Scientist: Which surface does this minibinder cover on its target, the bifunctional non-homologous end joining protein LigD from Micromonosporaceae?

Colleague: It covers a set of strands and a neighbouring helix, where hydrophobic and charged side chains mix. All the structures and binding outcomes here are computed predictions, not measurements.

Scientist: The target sequence is: MADVEGGMQTPDGTWRVEIVRRRQTRWYRIVHGEDVIDWLSIAAVERILDEAGVDRRLLVELDPSAPKPRRTA

The starting binder, 91 residues long, is: SRVVIKRLGPNLHLIKSPTIAVLIYRVKDKPYVGVFEVRRRGRRASLLEEFSIDAKKAGISYEEAKERLVKLVKEGSEEAIRSFLRELASQ

Each round is compared with the working design, the best so far. What does Y25Q do?

Colleague: Binder Tyr25, on strand 3, rests against target Arg47. With glutamine, predicted binding is weaker. No reliable pose emerges, but glutamine probably lacks the broad face that a ring offers arginine.

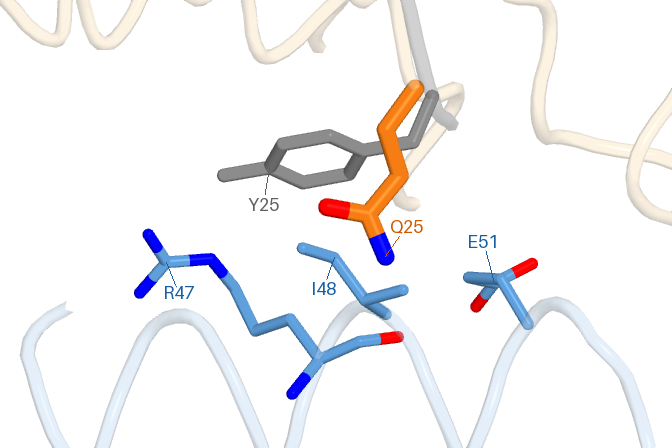
Y25Q beside target Arg47, Ile48 and Glu51, with the old side chain gray, the new one orange and target residues blue. Only one of the repeated predictions is pictured each time, with dashes for its possible hydrogen bonds; only those that persist from model to model count as bonds in the text.

Scientist: What about R39D?

Colleague: Binder Arg39 sits in a loop and has no lasting contact with the target. Predicted affinity rises sharply, and this becomes the working design. Aspartate makes no steady contact either, but binder Arg44 gains packing and a salt bridge with target Asp38. Reversing a charge in this arginine-rich stretch may help it settle against the target.

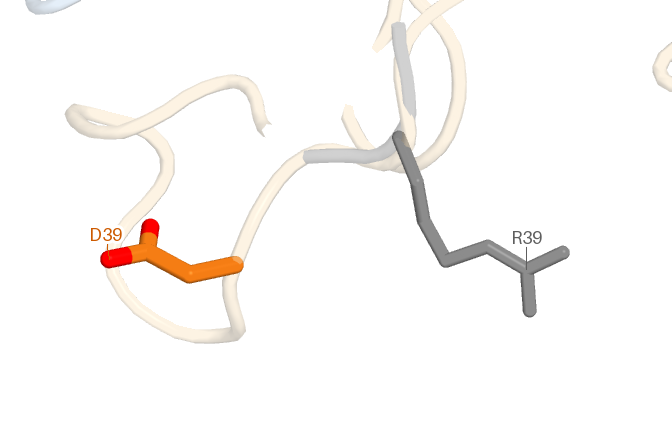
R39D, with the old binder laid onto the new pose and no target residue near enough to draw.

Scientist: With Asp39 in place, how does F36I fare?

Colleague: Binder Phe36, on strand 4, now lies against target Ile37 and Leu40. The modelled interface deteriorates badly. Isoleucine only grazes Ile37, and amid other shifts, binder Arg43 loses its backbone hydrogen bond to target Val36. The shorter, branched side chain probably cannot fill the ring's space.

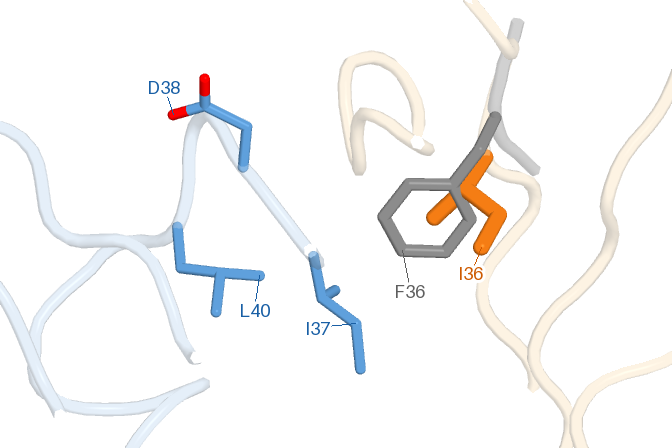
F36I with target Ile37, Asp38 and Leu40.

Scientist: And V27N?

Colleague: Binder Val27, on strand 3, leans on target Arg47. Predicted binding is reduced. Asparagine just brushes target Arg47 and Glu51, suggesting that a nonpolar group better suits the carbon stems of these charged residues.

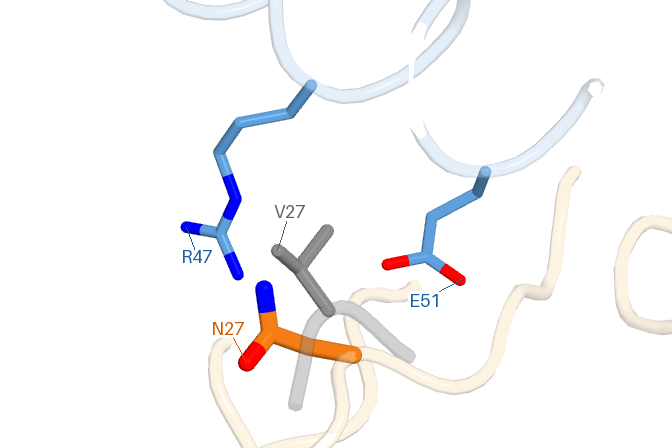
V27N near target Arg47 and Glu51.

Scientist: What happens with R43G?

Colleague: Binder Arg43, in a loop, makes that backbone hydrogen bond to target Val36. Predicted binding is essentially unchanged, so the working design keeps arginine. Glycine has only faint contact with Val36, while binder Val27 picks up target Glu51. The arginine side chain seems to contribute little here.

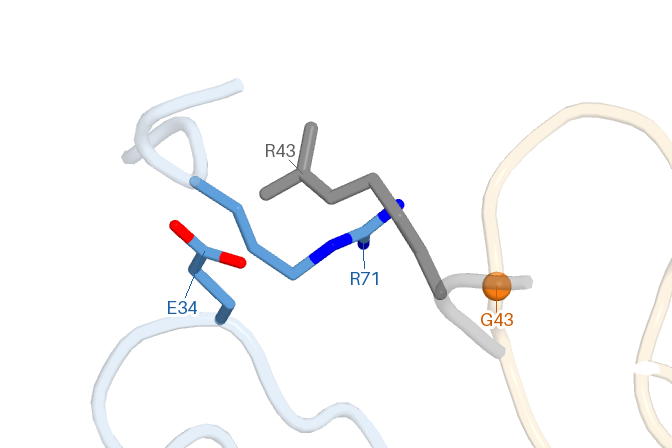
R43G with target Glu34 and Arg71.

Scientist: How about L14N?

Colleague: Binder Leu14, on strand 2, sits against target Asp35. This replacement is predicted to destabilize the complex severely, and it gives no dependable pose. A polar amide may disturb packing at the interface or within the binder itself.

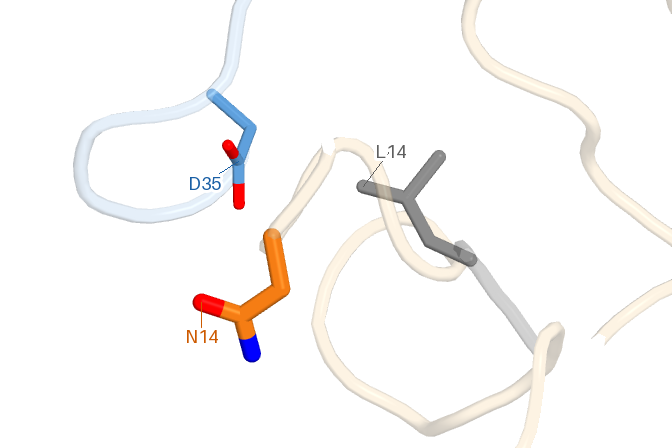
L14N near target Asp35, with the variant laid onto the earlier design's pose.

Scientist: What does Y25K give?

Colleague: In the working design, binder Tyr25 hydrogen-bonds to target Arg47 and lies across Arg47, Ile48 and Glu51. Predicted affinity falls steeply, and the pose is uncertain. Lysine could in principle pair with Glu51, but both it and glutamine lack the ring that apparently covers this part of the helix.

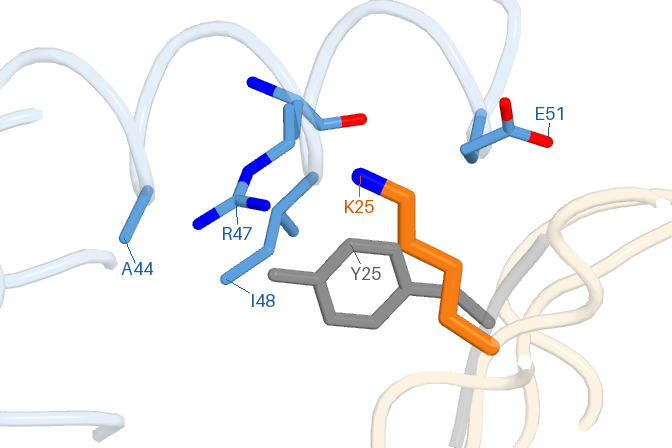
Y25K with target Ala44, Arg47, Ile48 and Glu51.

Scientist: And the round with F36R?

Colleague: It replaces the binder ring that meets target Ile37 and Leu40. Predicted binding is much weaker. Arginine merely skims target Asp38, which loses its packing with binder Arg44 and its backbone hydrogen bond with binder Leu47. Taken with the isoleucine result, this suggests the site needs both bulk and nonpolar character.

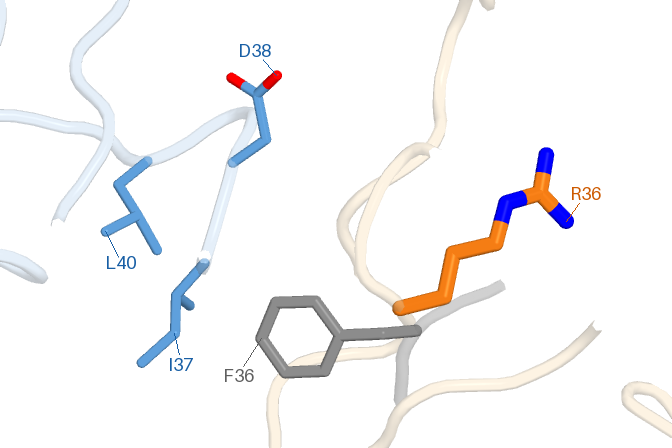
F36R beside target Ile37, Asp38 and Leu40.

Scientist: What comes of Y32L?

Colleague: Binder Tyr32, on strand 4, contacts target Arg47. The modelled interface deteriorates. Leucine still reaches Arg47, but binder Tyr25 loses its hydrogen bond to that residue, and binder Leu12 comes away from target Ile48. Binder Ser46 gains contact with target Trp39, so the binder may shift in a way that loosens its hold on the helix.

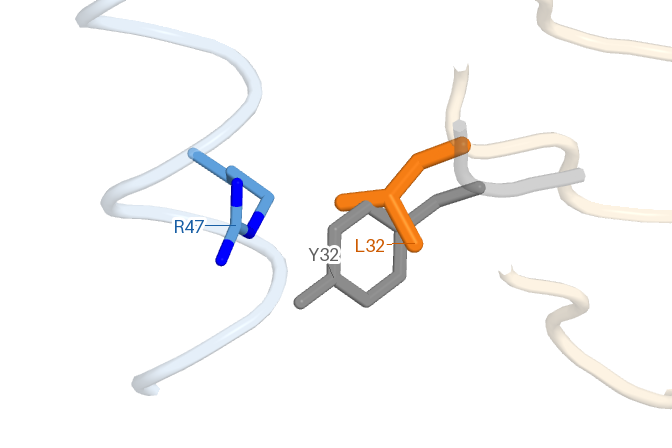
Y32L next to target Arg47.

Scientist: How does G9F compare?

Colleague: Binder Gly9, on strand 1, is only just in contact with target Glu51 and Ala52. Predicted binding is greatly reduced. Phenylalanine settles against target Ile37 and Ile48, and other contacts appear, but binder Lys6 and Lys16 lose their salt bridges to target Asp35, and binder Leu14 parts from it too. The added bulk probably pushes the binder out of position, costing more than the new packing returns.

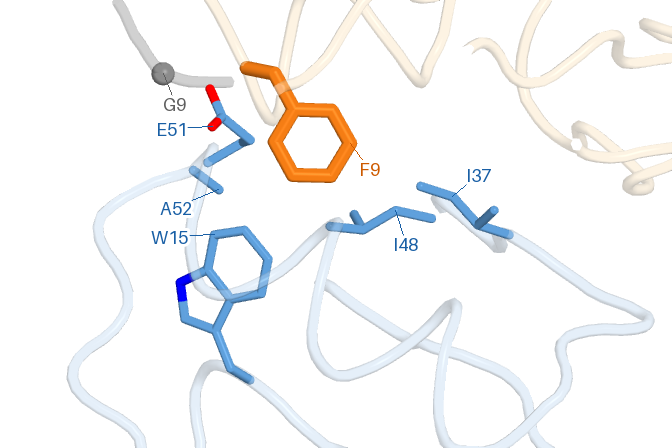
G9F among target Trp15, Ile37, Ile48, Glu51 and Ala52.

Scientist: What about L47D?

Colleague: Binder Leu47, on strand 5, rests on target Trp39 and forms a backbone hydrogen bond with target Asp38. Aspartate is predicted to destabilize the complex greatly. Its placement is unresolved, but it would remove a hydrophobic partner for the tryptophan and could repel Asp38.

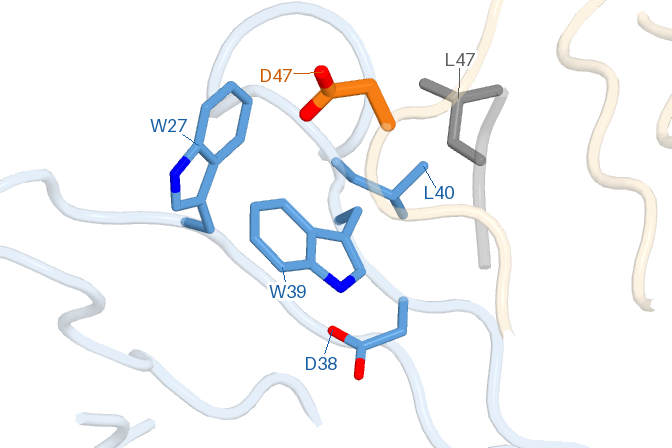
L47D with target Trp27, Asp38, Trp39 and Leu40, the variant laid onto the earlier design's pose.

Scientist: And L12N?

Colleague: Binder Leu12, on strand 2, nestles against Ile48, Glu51 and Ala52 of the target helix. Predicted affinity falls a long way. Asparagine touches Glu51 and hydrogen-bonds to it, but gives up Ile48 and Ala52. A polar bond competing with water is probably poor compensation for that hydrophobic packing.

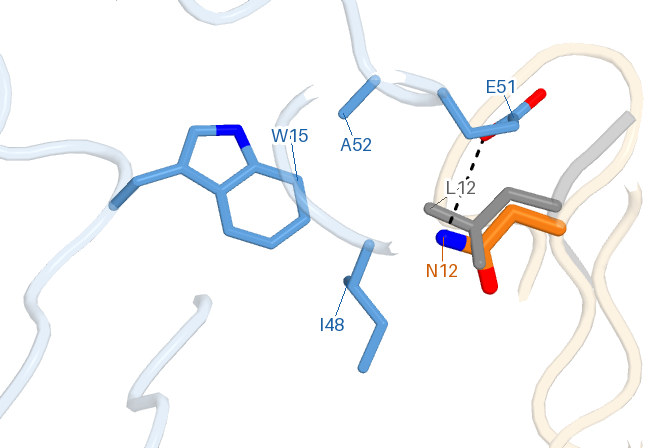
L12N with target Trp15, Ile48, Glu51 and Ala52.

Scientist: What does A45L do?

Colleague: Binder Ala45, on strand 5, pairs through backbone hydrogen bonds with target Val36 and Asp38. Predicted binding is stronger, and the replacement joins R39D in the working design. Leucine keeps those bonds and adds packing against target Ile37. That hydrophobic contact seems to outweigh the packing lost between binder Leu14 and target Asp35, and between binder Arg44 and target Asp38.

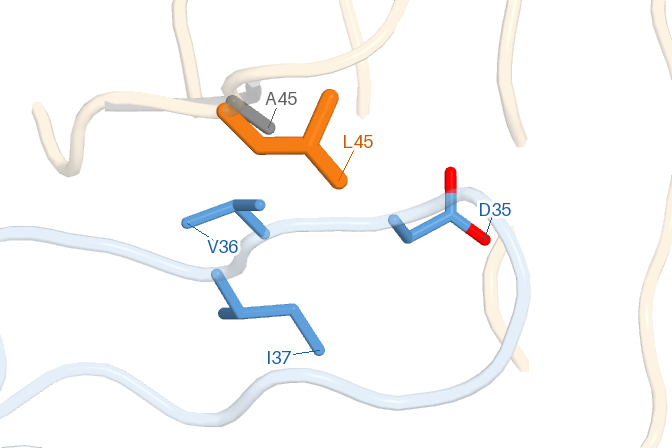
A45L alongside target Asp35, Val36 and Ile37.

Scientist: From that design, how does R44I fare?

Colleague: Binder Arg44, on strand 5, touches target Val36 and forms a salt bridge with target Asp38, though it lies near the target's like-charged Arg22 and Arg29. With isoleucine, predicted binding is far weaker, and no trustworthy pose results. The salt bridge probably matters more than any relief from repulsion.

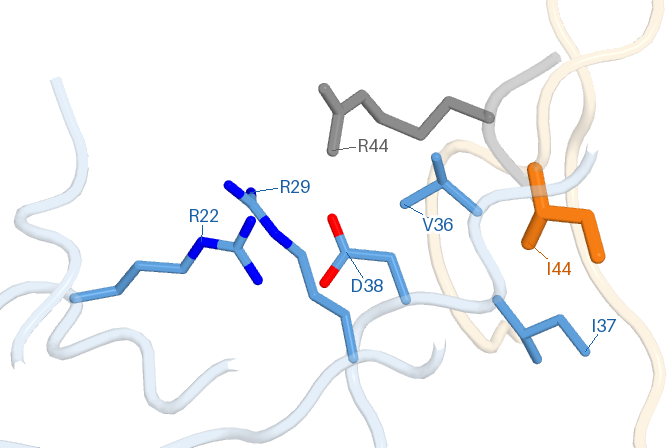
R44I with target Arg22, Arg29, Val36, Ile37 and Asp38, the variant laid onto the earlier design's pose.

Scientist: What happens with K28Y?

Colleague: Binder Lys28 is a loop residue without a steady target partner. Predicted binding stays about the same, and lysine is retained. Tyrosine finds no partner either, presumably because the position lies outside the interface.

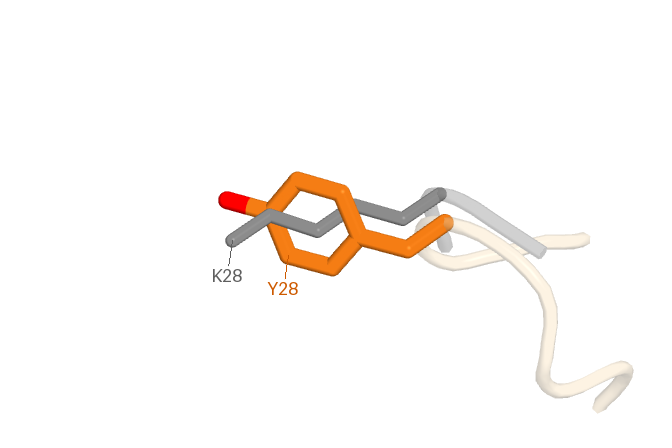
K28Y, with no target residue close enough to draw.

Scientist: And R43F?

Colleague: Binder Arg43 now lies against target Val36 as well as bonding to its backbone. Predicted affinity falls. Phenylalanine keeps the bond but loses the packing. Elsewhere, binder Leu47 gains contact with target Leu40, while binder Tyr25 loses its hydrogen bond to target Arg47. Since glycine is tolerated in the earlier working design, an awkward fit for the ring seems likelier than a need for arginine.

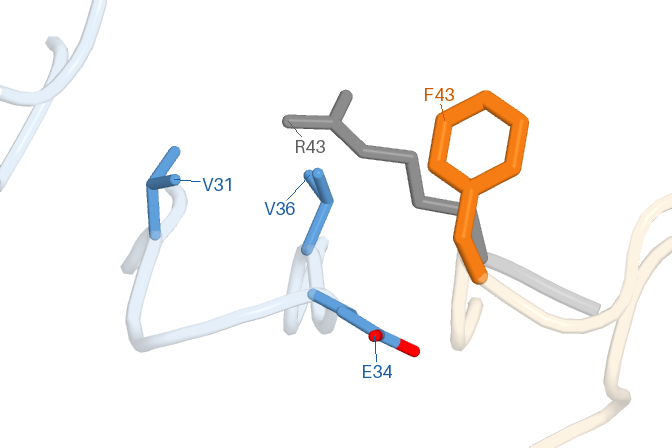
R43F near target Val31, Glu34 and Val36.

Scientist: Which design comes out best overall?

Colleague: R39D/A45L, whose predicted binding is far stronger than that of the start, with a confidently modelled interface. Its sequence is: SRVVIKRLGPNLHLIKSPTIAVLIYRVKDKPYVGVFEVDRRGRRLSLLEEFSIDAKKAGISYEEAKERLVKLVKEGSEEAIRSFLRELASQ

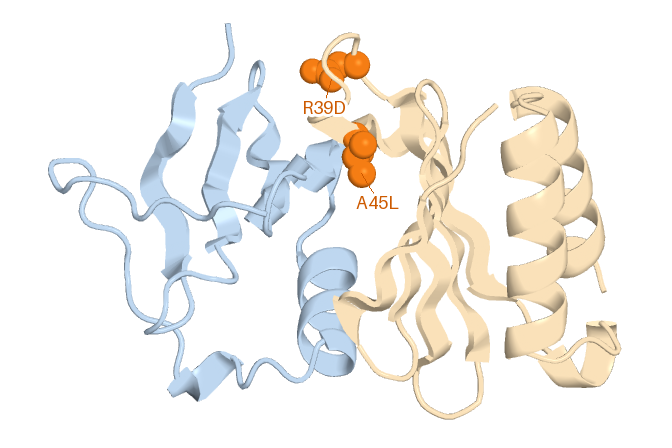
The whole final complex, with the target pale blue, the binder pale orange and the R39D/A45L side chains as orange spheres.

Scientist: So what does this target want from a binder?

Colleague: The predictions favor a binder strand that pairs with the target backbone at Val36 and Asp38. Along that strand they prefer Arg44 for the salt bridge to target Asp38, Leu45 against target Ile37 and Leu47 against target Trp39. In the nearby binder loop, they prefer aspartate to arginine at 39, apparently for an indirect reason.

They also favor aromatic and nonpolar side chains across the binder's sheet: Phe36 on target Ile37 and Leu40, and binder Leu12, Tyr25, Val27 and Tyr32 on the target helix. Binder Lys6 and Lys16 pair with target Asp35, though neither is varied on its own. Binder Leu14 is preferred to asparagine, which its Asp35 contact hardly explains, since the best design lacks that contact.

The predictions disfavor polar or charged replacements at these packing positions, smaller aliphatic side chains in place of the binder's rings at 32 and 36, and phenylalanine at binder positions 9 and 43.